# A minibinder against an LpdD-like protein

The target is the LpdD-like chaperone-like domain-containing protein from Chloroflexota.

Target sequence: MRRFDLSTSSRHRLSSEEGRYQIHATATLIGDDLLVAIWGGTKPHIGAVAVALPRPSIADPFDSAQDKPRITSSTSSVFTLLGHKEDEVVKMVSERLSARLEKNVVVTAGIHWDNLPEEAIEGIVHNCRKLADEIHARIIREGG

Starting binder: MTKEERDAMQLEGLIELMELQLKKLKALDPDKLVKVSFYAYPSGTEHKYEFIGSVKTVIKSIEASKKELEQ

All structures and effects on binding described here come from computational prediction, and none is measured.

## The binder's first helix and first strand

The first mutant of the binder has isoleucine in place of Leu17, threonine in place of Ser37 and aspartate in place of Gly44. It is predicted to bind far more weakly than the start. Leu17, on the first helix, originally rests against target Val51, Leu53 and Thr75 to Ser77, while the backbones of Ser37 and Gly44 hydrogen-bond to the target. The mutant cannot be placed reliably, so the cause remains open.

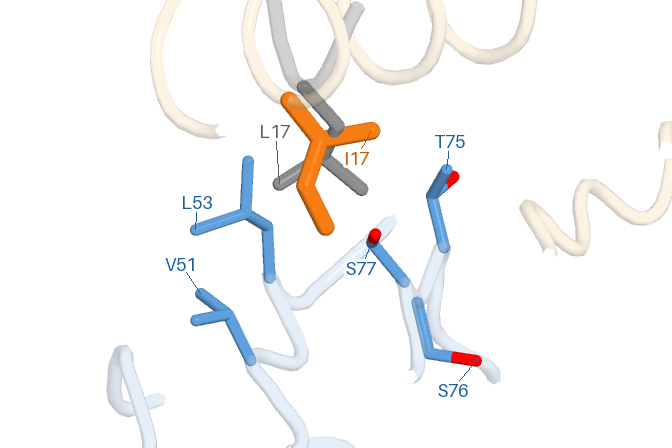
Isoleucine (orange) in place of Leu17 (gray), with target Val51, Leu53 and Thr75 to Ser77 in blue. Here and below, any dashes link polar atoms that lie close in one sampled model; the text counts only contacts that most of the models share.

Leucine in place of Glu16, aspartate in place of Tyr39 and leucine in place of Glu46 are together predicted to be damaging. The leucines give up salt bridges to target Arg55 and Lys91, respectively. On the first strand, Asp39 keeps the backbone pairing with target Ser76 and forms its own bridge to Lys91, but it leaves target Val78 and may be repelled by target Glu95.

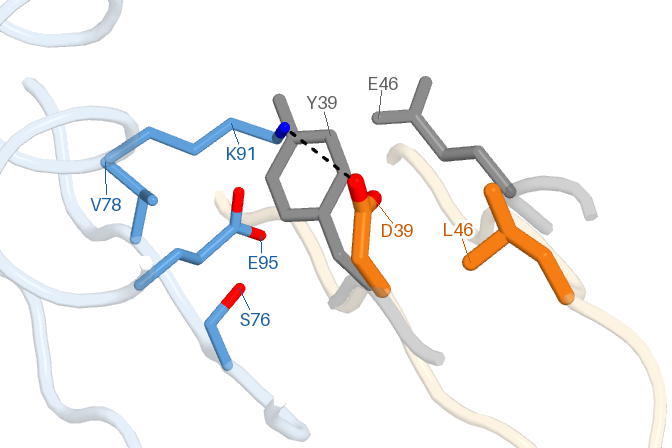
Aspartate in place of Tyr39 and leucine in place of Glu46, near target Val78, Lys91 and Glu95.

With proline in place of Leu17, phenylalanine in place of Leu20 and isoleucine in place of Tyr39, the binder comes out far behind in the prediction. No dependable complex emerges. All three original side chains lie against target valines, and proline, lacking an amide hydrogen, may also distort the helix.

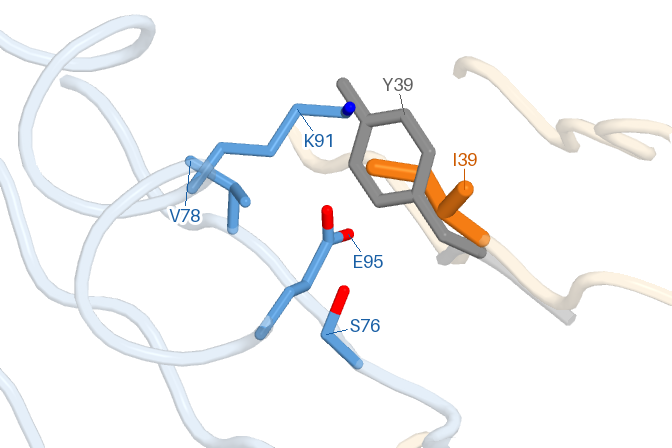
Isoleucine in place of Tyr39, beside target Ser76, Val78 and Lys91.

Next come methionine in place of Gln10, glutamate in place of Leu17 and glutamate in place of Lys35. Predicted binding is much weaker, and its geometry uncertain. Glu17 would bring charge onto a largely nonpolar patch, while Glu35 would face target Asp87, formerly the lysine's salt-bridge partner.

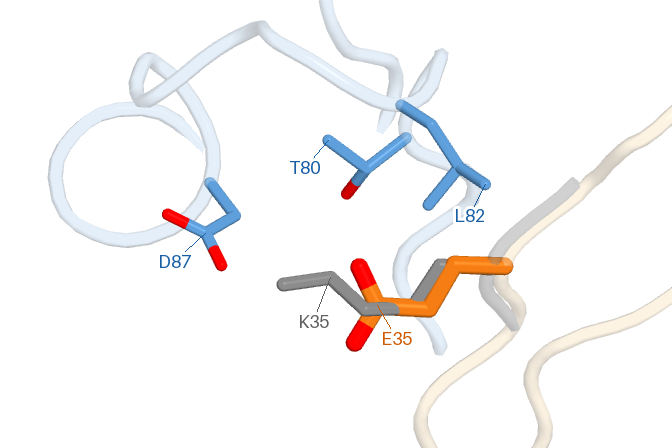
Glutamate in place of Lys35, overlaid on the earlier pose, with target Thr80, Leu82 and Asp87.

Combining isoleucine in place of Gln21, valine in place of Leu33 and methionine in place of Tyr39 is predicted to be very damaging. The new contacts are unclear, but isoleucine cannot reproduce the hydrogen bond from Gln21 to target Ser77, and methionine may cover target Val78 less well than a ring.

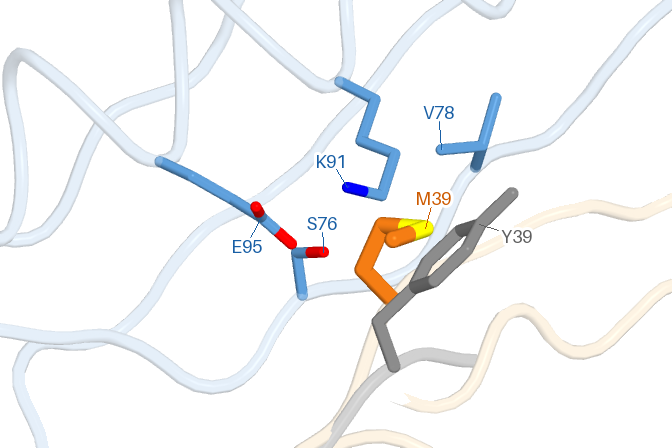
Methionine in place of Tyr39, overlaid on the earlier pose, with target Val78 and Lys91.

Threonine in place of Glu16, serine in place of Leu20 and glutamate in place of Ala40 are predicted to be tolerated, without any gain. Thr16 still touches target Leu53 but loses the bridge to Arg55, Ser20 lets go of target Val51, and Glu40 only grazes the target. The lost helix contacts therefore seem dispensable. The start remains the best design so far.

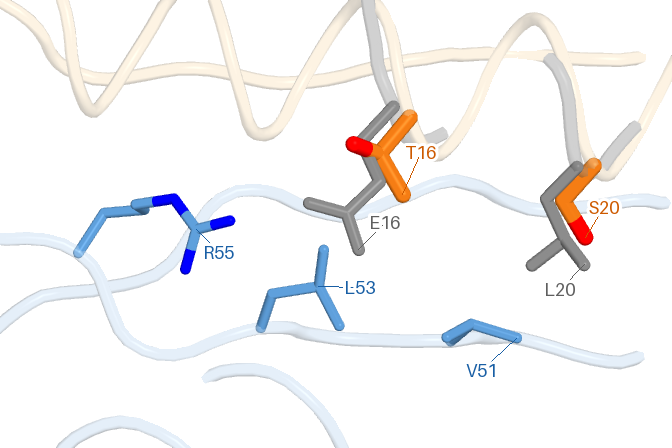
Threonine in place of Glu16 and serine in place of Leu20, near target Val51, Leu53 and Arg55.

A mutant with threonine in place of Gly13 and tryptophan in place of both Ser37 and Tyr39 falls far behind in the prediction. It finds no convincing position on the target. Binder residues 37 and 39 normally pair, backbone to backbone, with target Val78 and Ser76, and the bulky rings may obstruct that approach.

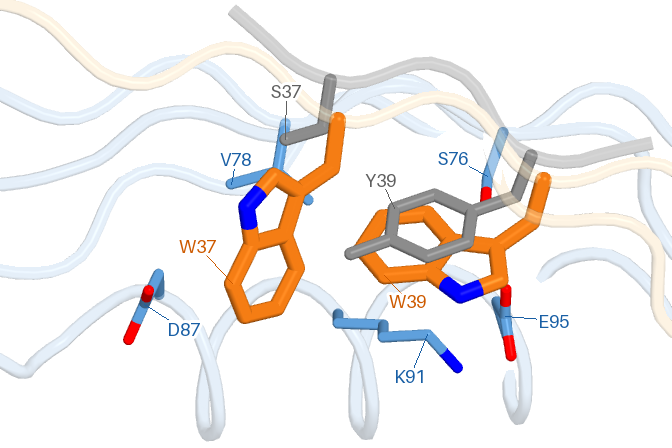
Tryptophan in place of both Ser37 and Tyr39, near target Ser76, Val78, Asp87 and Lys91.

## Around the target's Arg55 and Thr75

Glutamate in place of Gln10, valine in place of Leu25 and leucine in place of Glu46 greatly weaken predicted binding. Glu10 reaches target Arg55 and Thr75 but drops the hydrogen bond to the target's Pro56 backbone, and Val25 settles against target Phe79. Leu46 again forfeits the bridge to target Lys91. The lost polar contacts may outweigh the gains.

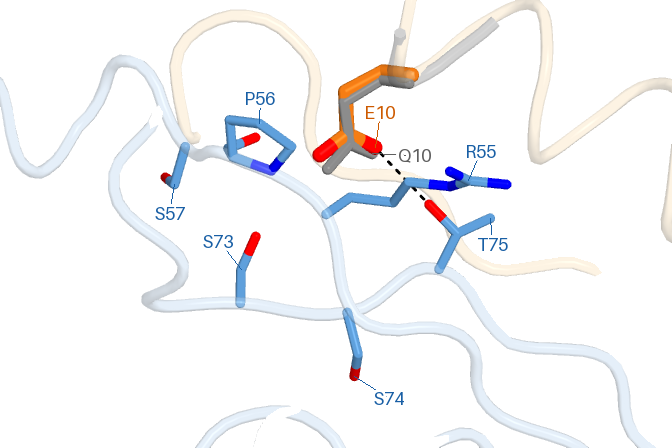
Glutamate in place of Gln10, with target Arg55, Pro56 and Thr75.

With lysine in place of Leu14, methionine in place of Leu17 and arginine in place of Ser37, the design is predicted to bind much more weakly. Both leucines originally lie by target Thr75, Leu14 only marginally. Disturbed packing at position 17 is plausible, though there is no trustworthy complex to confirm it.

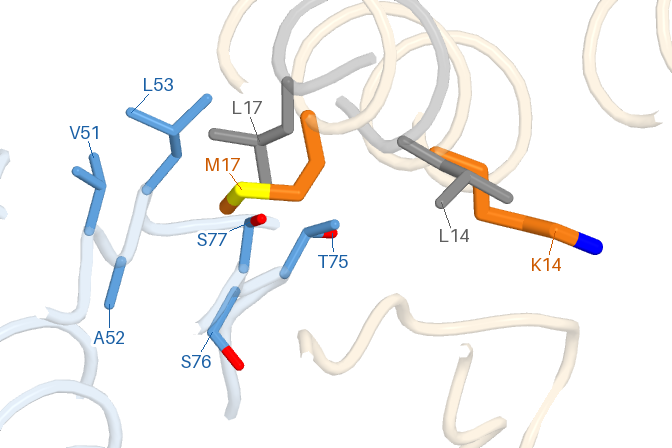
Lysine in place of Leu14 and methionine in place of Leu17, overlaid on the earlier pose, with target Val51, Leu53 and Thr75.

Glutamine in place of Lys3, histidine in place of Gln10 and valine in place of Ala40 are predicted to be advantageous. His10 keeps the hydrogen bond to the target's Pro56 backbone, adds another to target Thr75 and leans on target Arg55. Histidine, like glutamine but unlike charged glutamate, can donate a hydrogen bond, which may explain why the Pro56 bond survives. Val40 meets Thr75 more fully than alanine does, while Gln3 merely brushes target Ile58. All three mutations are carried forward.

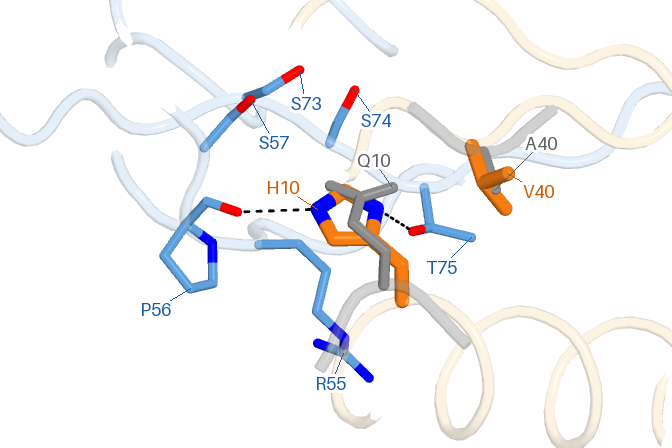
Histidine in place of Gln10 and valine in place of Ala40, near target Arg55, Pro56 and Thr75.

On this background, aspartate in place of Gly13 and leucine in place of both Phe38 and Tyr41 come out far behind in the prediction. The binding arrangement is unresolved. Beforehand, Phe38 covers target Ser77 and Tyr41 hydrogen-bonds to target Lys91 and Glu95. Aspartate may also fit poorly where Gly13 approaches target Leu53, Arg55 and Thr75.

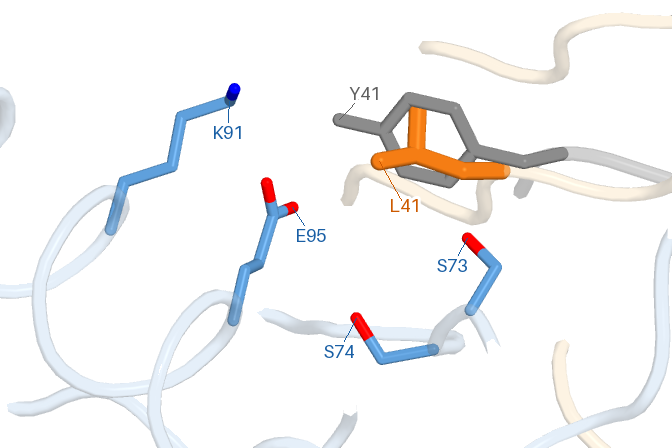
Leucine in place of Tyr41, overlaid on the earlier pose, with target Ser74, Lys91 and Glu95.

The mutant with serine in place of Met9, alanine in place of Gly13 and glutamine in place of Ser37 is predicted to bind more tightly. Ala13 nestles against target Arg55 and Thr75, plausibly filling a small gap while steadying the helix. Ser9 retains the contacts with target Arg55 and Pro56. Gln37 still pairs with target Val78, although its backbone bond to Ser77 goes. This becomes the best design so far, with the credit belonging to the combination.

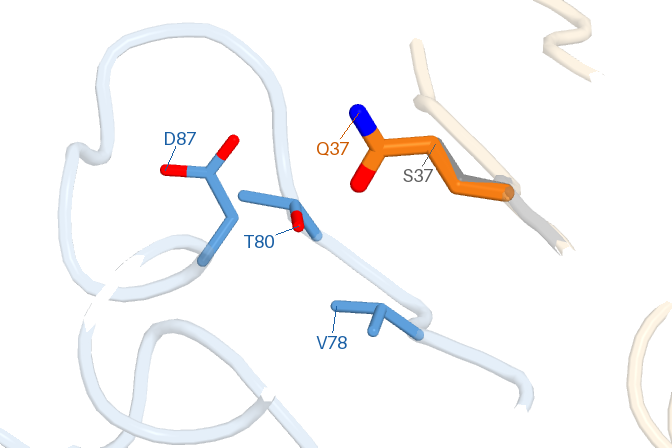
Glutamine in place of Ser37, near target Val78, Thr80 and Asp87.

## The paired strands and their flanks

Leucine in place of Lys24, methionine in place of Leu28 and asparagine in place of Tyr41 come out ahead in the prediction, and all are kept. Leu24 loses touch with target Phe79, while Met28 maintains the loop's contact with that ring. Asn41, just beyond the strand, preserves the backbone bond to target Ser57 but sheds the tyrosine's bonds to target Lys91 and Glu95. These contacts do not explain the gain.

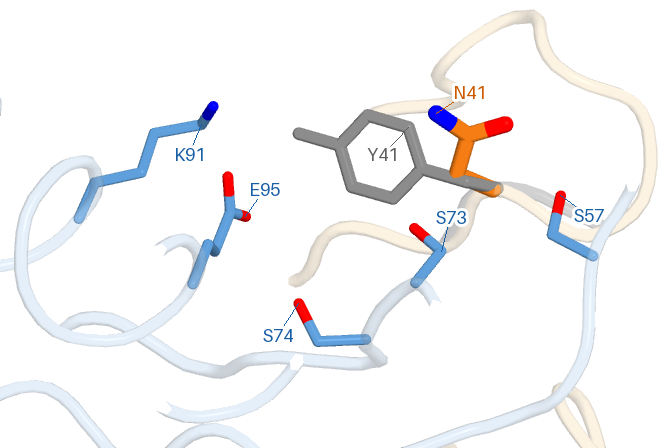
Asparagine in place of Tyr41, with target Ser57, Lys91 and Glu95.

Introducing histidine in place of Lys35, glycine in place of Phe38 and aspartate in place of Tyr39 is predicted to be severely damaging. No well-defined complex results. The mutations would probably remove the bridge to target Asp87 and the packing over target Ser77 and Val78, and glycine may loosen the strand itself.

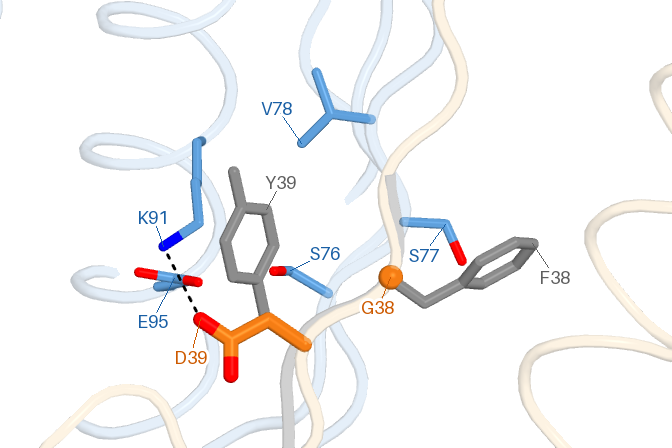
Glycine in place of Phe38 and aspartate in place of Tyr39, near target Ser76 to Val78.

With leucine in place of Met1, phenylalanine in place of Glu12 and valine in place of Phe38, predicted binding is far weaker. Yet little changes at these positions: Leu1 still meets target Pro56, Phe12 only skims target Arg55, and Val38 stays on target Ser77. The contacts offer no clear reason, though the Phe38 ring might support the binder's own fold.

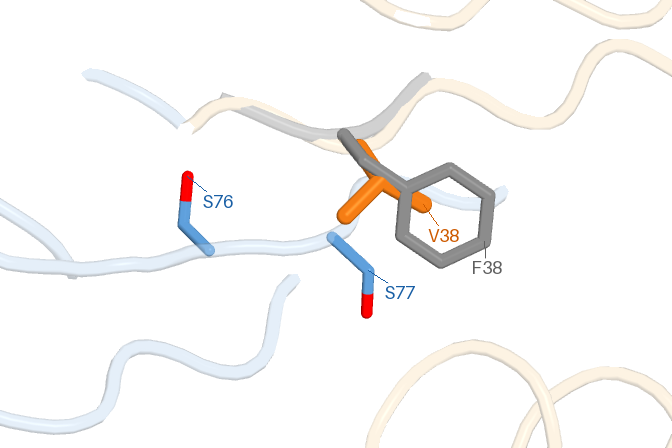
Valine in place of Phe38, beside target Ser76 and Ser77.

Valine in place of Arg6, asparagine in place of Gln21 and phenylalanine in place of Tyr39 come out about level in the prediction and are not retained. Val6 still touches target Pro56 and Ile58, and Asn21 hydrogen-bonds to target Ser77. Phe39 reproduces the tyrosine's contacts with target Ser76, Val78 and Lys91, suggesting that the ring matters more than the hydroxyl.

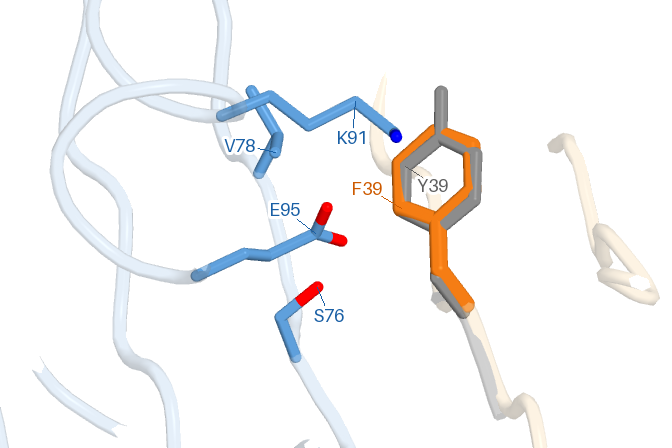
Phenylalanine in place of Tyr39, with target Ser76, Val78 and Lys91.

## The whole interface

The best design overall is predicted to bind far more tightly than the start, with a confidently modelled interface. Its new residues are Gln3, Ser9, His10, Ala13, Leu24, Met28, Gln37, Val40 and Asn41.

Final binder: MTQEERDASHLEALIELMELQLKLLKAMDPDKLVKVQFYVNPSGTEHKYEFIGSVKTVIKSIEASKKELEQ

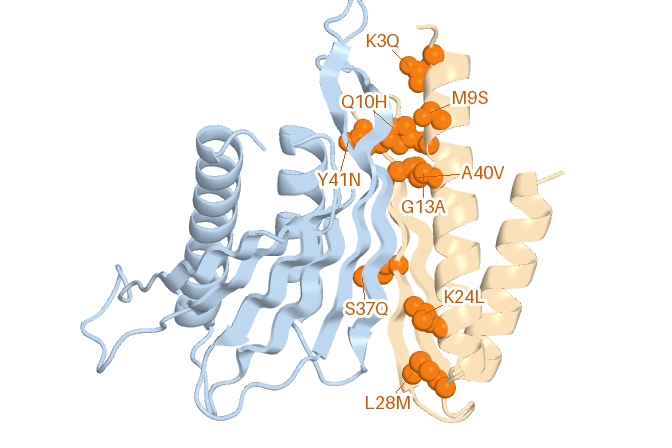
The final complex, with the target pale blue, the binder pale orange and side chains that differ from the start as orange spheres.

The predictions favor a binder strand whose backbone at positions 33, 35, 37 and 39 pairs with target Leu82, Thr80, Val78 and Ser76. Along it, they favor aromatic rings at 38 and 39, valine at 40 against target Thr75, and lysine at 35 opposite target Asp87. Nearby, Glu46 complements target Lys91, and nonpolar side chains at 25, 28 and 34 surround target Phe79.

On the helix, the favored pattern is leucine at 17 over target Val51 and Leu53, a small residue such as alanine at 13, and a hydrogen-bond donor such as histidine at 10, reaching target Pro56 and Thr75. Binder positions 6, 16 and 20 appear more forgiving.

The predictions argue against replacing Leu17, shrinking Phe38, putting acidic residues at 10, 13, 35 or 39, or crowding the strand with tryptophan. Because the mutations always come in groups, each of these preferences remains an inference.